# Mutations in a minibinder against a bacterial heme-binding protein

The target is a bacterial heme-binding protein, modelled with this sequence: MPLTNEVARRMIAASQQKARELGVTVSTAIVDAEGRLFTFERMEGSRWISVEVSQAKAYTGALLGRDGPELAQMAPASLAALSTMHHHALMPNGSVTTLREDGVLIAGIGCSGATDEQDGECAHAARDAYSA

The starting minibinder has this sequence: MSLFVQMMHLLTDLGLQGDKDSEEFRLKLVAVYNAFMNSPRDDDGQKYINDLYAILDEAKKTFGENSKQYKIIEEYVKVGVKFIKAVVEARRQ

All structures and effects on binding described here are computed, not measured.

## Leu16Ala

Leu16Ala is predicted to be harmful. In the starting design, this leucine of the binder's first helix rests against target Arg66 and Met74, whereas the variant cannot be placed reliably. Alanine is probably too short to cover that surface.

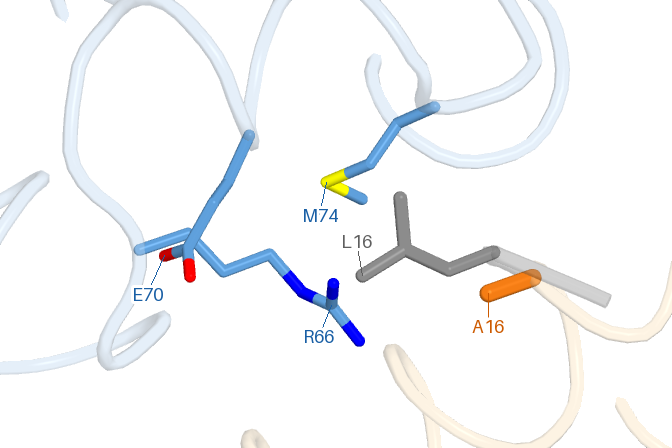
Leu16Ala beside target Arg66, Glu70 and Met74, with the old side chain gray, the new one orange and target residues blue. Each close-up shows one of several predicted models, with close polar atoms joined by dashes; only those that persist from model to model count as bonds in the text.

## Asp13Glu

Asp13Glu is expected to reduce affinity. The aspartate, in helix 1, forms a salt bridge with target Arg66. Glutamate keeps the charge yet yields no dependable binding mode, suggesting that side-chain length also matters.

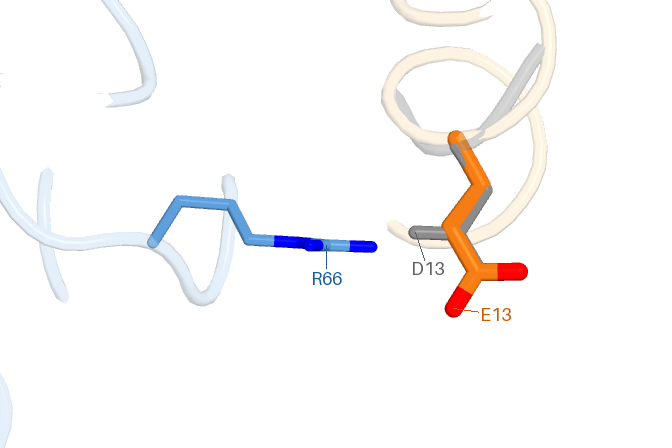
Asp13Glu near target Arg66, with the variant laid onto the earlier design's pose.

## Thr12Leu/Asp13Trp/Leu16Asp

Together, Thr12Leu/Asp13Trp/Leu16Asp are predicted to be harmful. The original helix 1 residues contact target Leu64, Arg66 and Met74, and the variant's placement is uncertain. Losing the salt bridge or putting a charge beside Met74 could contribute, but the effects cannot be separated.

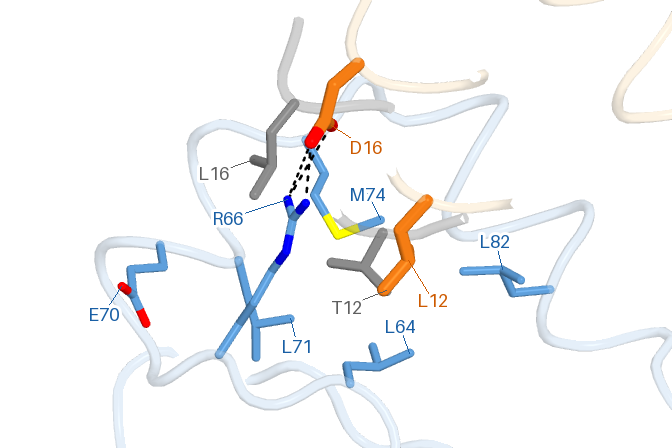
Thr12Leu and Leu16Asp among target residues including Leu64, Arg66 and Met74.

## Asn38Lys

Asn38Lys is predicted to be helpful, and this variant becomes the running best. Neither residue at this helix 2 position touches the target consistently. Binder Tyr33 gains a hydrogen bond to the backbone of target Met85, so the benefit may be indirect.

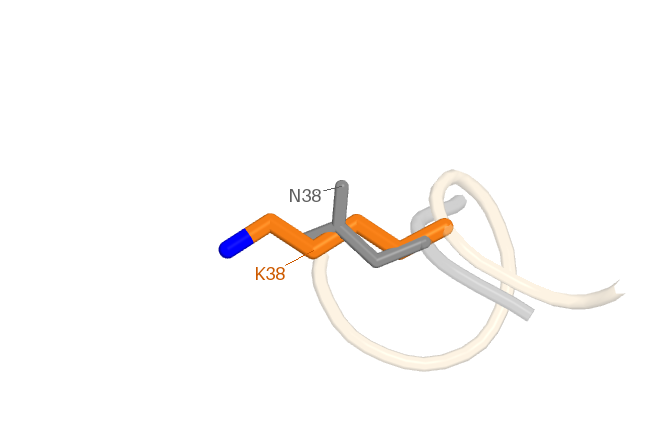
Asn38Lys, with no target residue close enough to draw.

## His9Met

His9Met is expected to reduce affinity sharply. From helix 1, histidine hydrogen-bonds to the backbone of target Ala62 and lies against Leu63, Leu64 and Gly65. The methionine side chain cannot donate that bond, which may explain why no convincing complex emerges.

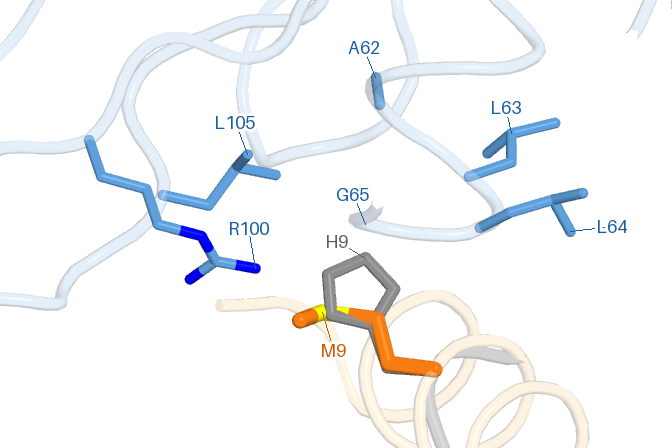
His9Met laid onto the earlier design's pose, near target Ala62, Leu63, Leu64 and Gly65.

## Asn66Asp

Asn66Asp is predicted to be harmless but offers no gain, and is not retained. This binder loop position has no stable target contact with either residue, consistent with the added charge making little difference.

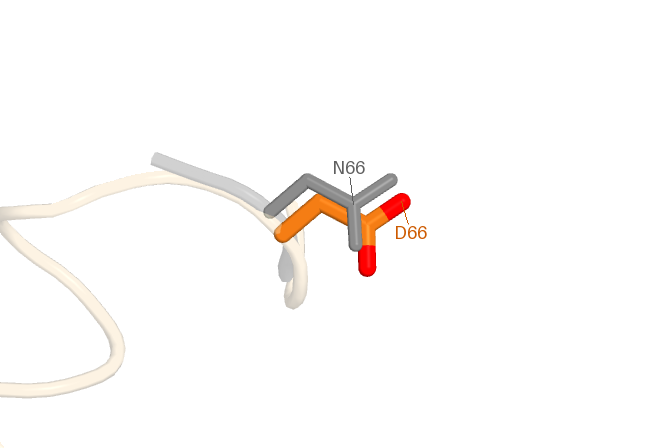
Asn66Asp, with no target residue near enough to show.

## His9Arg

With His9Arg, affinity is expected to fall. Histidine's fit against target Ala62 through Gly65 gives way to an uncertain placement. Arginine can donate hydrogen bonds, so the compact shape of the histidine ring probably matters too.

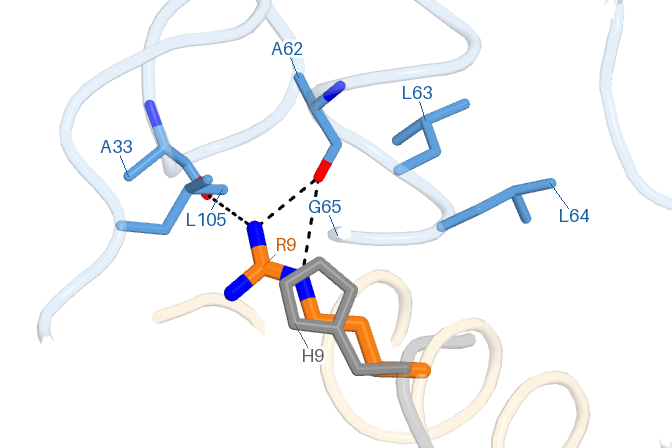
His9Arg with target residues including Ala62, Leu63, Leu64 and Gly65.

## Leu16Met/Arg26Lys/Tyr33Phe

The combination Leu16Met/Arg26Lys/Tyr33Phe is expected to enhance affinity, and all three mutations join the running best. Binder Met16 keeps leucine's contact with target Met74, though not those with Arg66 and Glu70. In helix 2, Lys26 preserves arginine's hydrogen bonds to target Ser78, while Phe33 still meets target Met85 but loses tyrosine's hydrogen bond. Binder Ser2 gains packing against target Glu34. These contacts do not clearly explain the gain, and no single mutation can be credited.

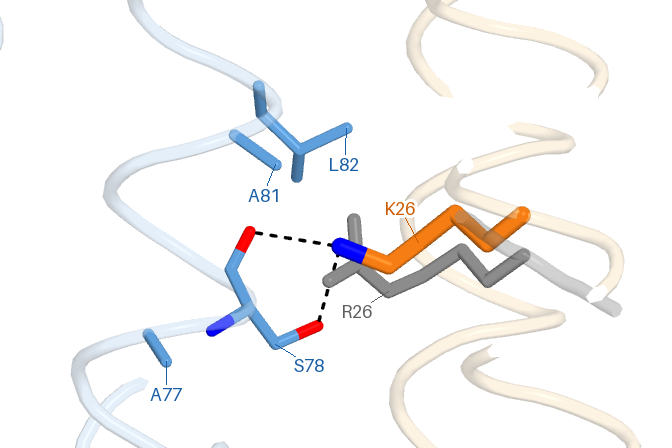
Arg26Lys beside target Ala77, Ser78, Ala81 and Leu82.

## Phe4Leu

Phe4Leu is predicted to be harmful. The ring, early in helix 1, lies against target Leu63, Met85 and His86, whereas leucine only grazes the last two. Elsewhere, binder Val5 and Met8 lose contacts while Met1 and Met16 gain some. The cost may reflect this wider rearrangement more than the missing ring.

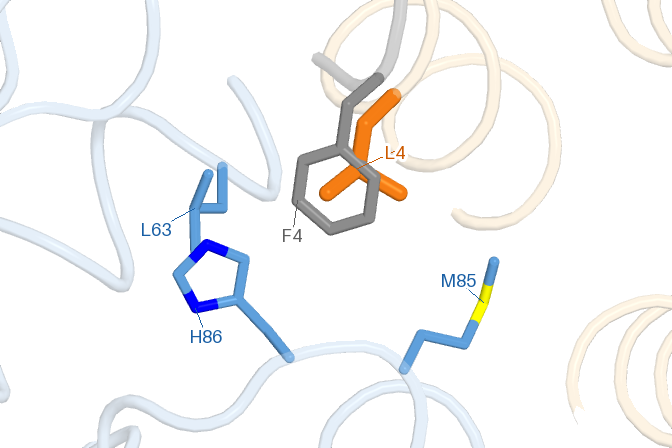
Phe4Leu beside target Leu63, Met85 and His86.

## Leu11Glu/Asp13Glu/Glu23Arg

Leu11Glu/Asp13Glu/Glu23Arg is predicted to be very harmful, and gives no trustworthy complex. In the running best, binder Leu11 sits against target Leu82 and Met85, Asp13 pairs with target Arg66, and Glu23 in helix 2 hydrogen-bonds to target Ser78. Asp13Glu is already unfavorable alone, and a carboxylate facing the nonpolar patch plausibly adds to the cost.

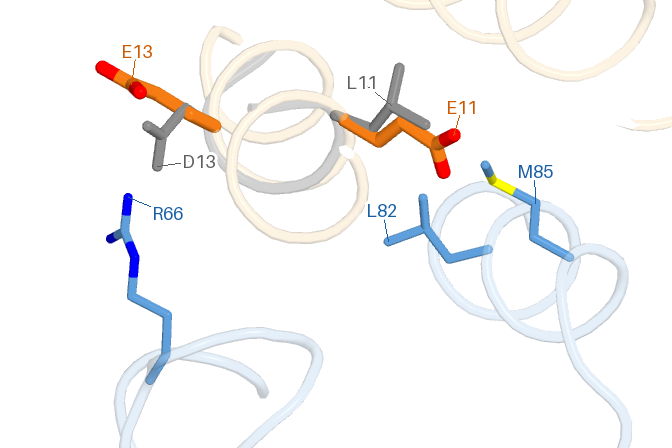
Leu11Glu and Asp13Glu laid onto the earlier design's pose, with target Arg66, Leu82 and Met85.

## Lys26Leu

Lys26Leu is expected to enhance affinity greatly and is carried forward. Leucine stays against target Ser78 but gives up lysine's hydrogen bonds, and binder Glu23 also loses its bond to that serine. Among other shifts, binder Val30 gains contact with target Ala81, and the backbone of binder Met1 bonds to target Glu34. A nonpolar side chain may suit this largely nonpolar target helix because it avoids the cost of stripping water from a charge.

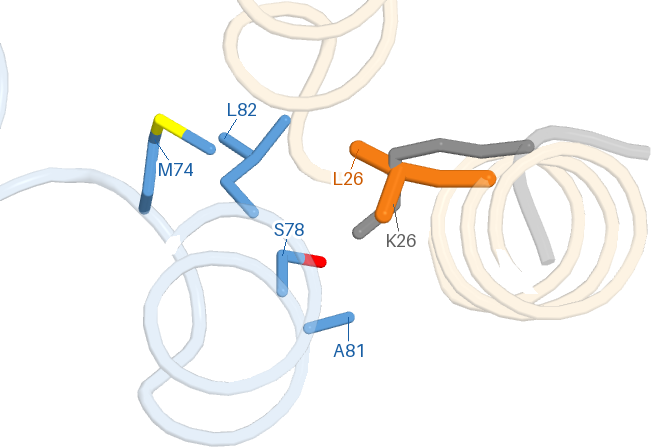
Lys26Leu among target Met74, Ser78, Ala81 and Leu82.

## Gly18Asn

Gly18Asn is predicted to be harmless, leaving the running best unchanged. Glycine in this binder loop makes no lasting target contact, while asparagine hydrogen-bonds to the backbone of target Gln73. The new bond may do little more than replace one with water.

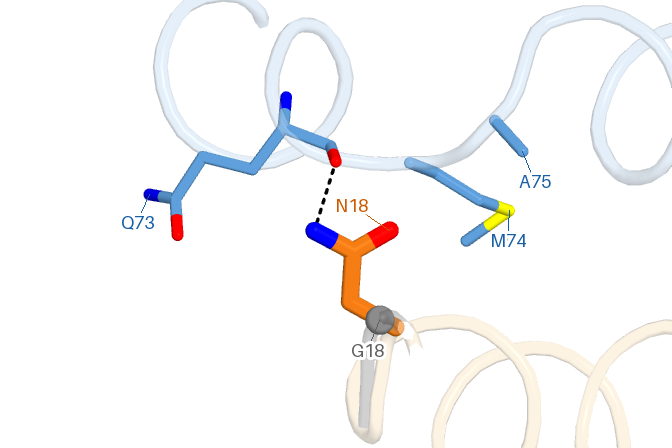
Gly18Asn near target Gln73, Met74 and Ala75.

## Met8Trp/His9Tyr/Leu11Ile

For Met8Trp/His9Tyr/Leu11Ile, all in helix 1, a large reduction in affinity is expected. Tryptophan extends methionine's contacts with target Leu63 and Met85 to Leu64, Leu82, His86 and Leu90, and isoleucine keeps leucine's partners. Tyrosine touches target Leu63 and Leu105 but lacks histidine's bonds to the Ala62 and Leu63 backbone. That loss fits the other His9 variants, although the mutations are not isolated here.

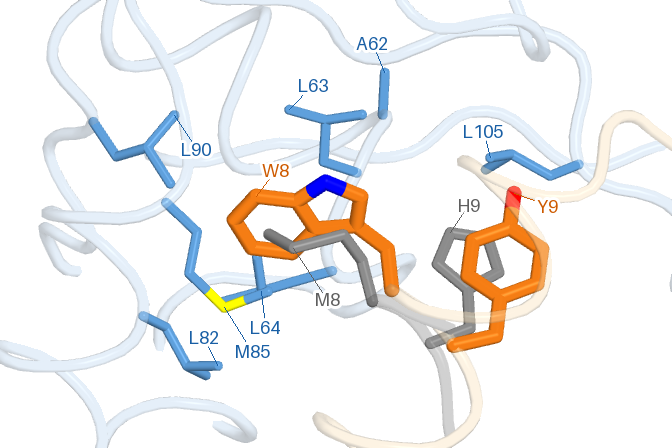
Met8Trp and His9Tyr with target residues including Ala62, Leu63, Met85 and Leu105.

## Thr12Tyr

Thr12Tyr is predicted to be strongly harmful. Threonine in helix 1 contacts target Leu64; tyrosine also reaches Arg66, Leu71 and Met74 and hydrogen-bonds to the Glu70 backbone. The added contacts do not explain the result, though the ring may crowd a site suited to a small residue.

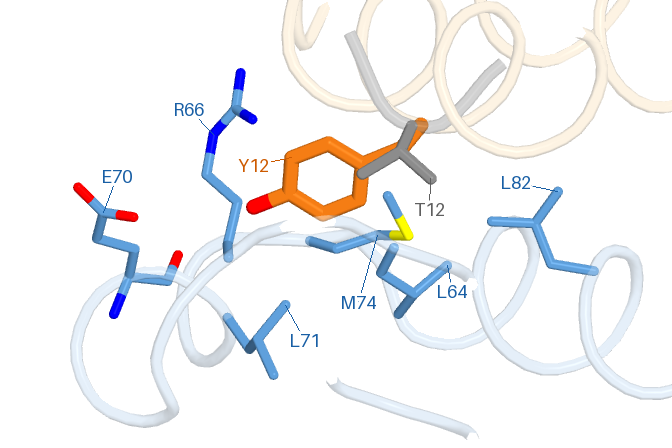
Thr12Tyr among target Leu64, Arg66, Glu70, Leu71, Met74 and Leu82.

## Val30Ala

Val30Ala is expected to leave affinity about the same and is not kept. The shorter helix 2 side chain loses target Ala81 but still meets Met85, and binder Met8 gains contact with target Leu82. Valine's extra bulk appears dispensable.

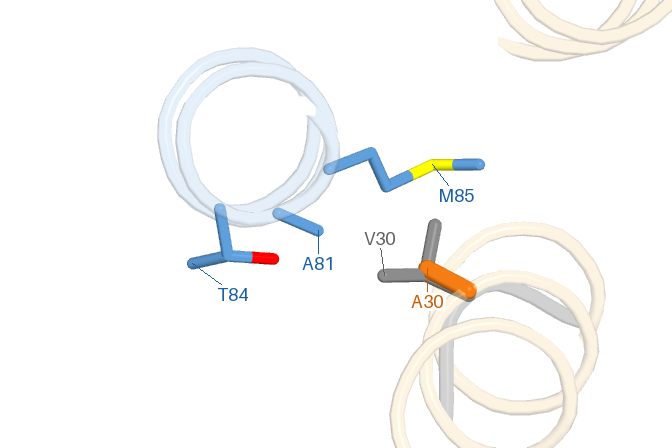
Val30Ala beside target Ala81, Thr84 and Met85.

## Asp13Leu

Asp13Leu is expected to reduce affinity severely. Leucine cannot form the salt bridge with target Arg66, and the variant has no well-defined placement. Taken with Asp13Glu, this suggests that the site needs both negative charge and short reach.

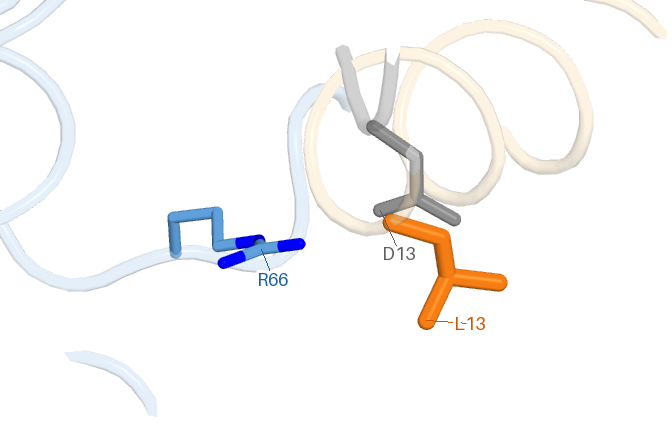
Asp13Leu near target Arg66, superimposed on the earlier design's pose.

## Phe4Ser

Phe4Ser is predicted to be harmless, and the running best stands. Serine gives up the ring's contacts with target Met85 and His86, while binder Met8 reaches His86, perhaps compensating. The ring thus seems inessential, although the contacts do not settle why serine is tolerated and leucine is not.

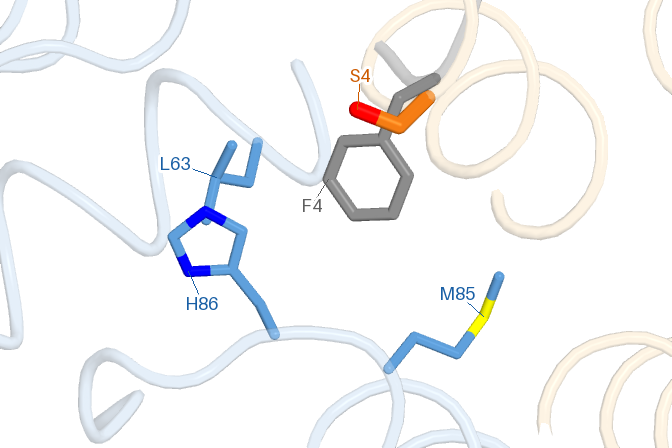
Phe4Ser beside target Leu63, Met85 and His86.

## The final design and what the target favors

The overall best design carries Leu16Met/Arg26Leu/Tyr33Phe/Asn38Lys. It has a confidently modelled interface and is predicted to bind far better than the starting design.

Its sequence is: MSLFVQMMHLLTDLGMQGDKDSEEFLLKLVAVFNAFMKSPRDDDGQKYINDLYAILDEAKKTFGENSKQYKIIEEYVKVGVKFIKAVVEARRQ

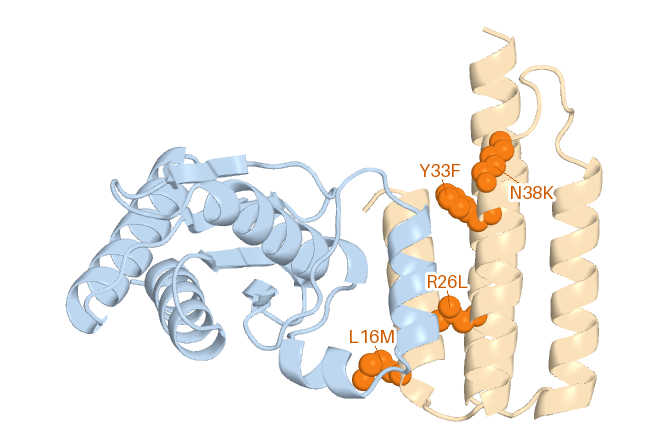
The final complex, with the target pale blue, the binder pale orange and side chains that differ from the start as orange spheres.

The predictions favor a first helix with closely fitted polar residues: His9 bonding to the backbone of target Ala62 and Leu63, and Asp13 pairing with target Arg66. Around them, they favor a small residue such as threonine at binder position 12, nonpolar Met8 and Leu11 against the target's Leu63, Leu82 and Met85 patch, and leucine or methionine at position 16 against target Met74.

In helix 2, the clearest preference is for leucine over lysine at position 26, facing target Ser78. Binder Phe33 and Asn34 contact target Met85 and Thr84, respectively, and Lys38 appears to help indirectly. Binder positions 18, 30 and 66 tolerate the mutations tried, while position 4 responds unevenly. The predictions argue against replacing His9 or Asp13, shortening residue 16 to alanine, or placing a large ring at position 12, even when it adds contacts.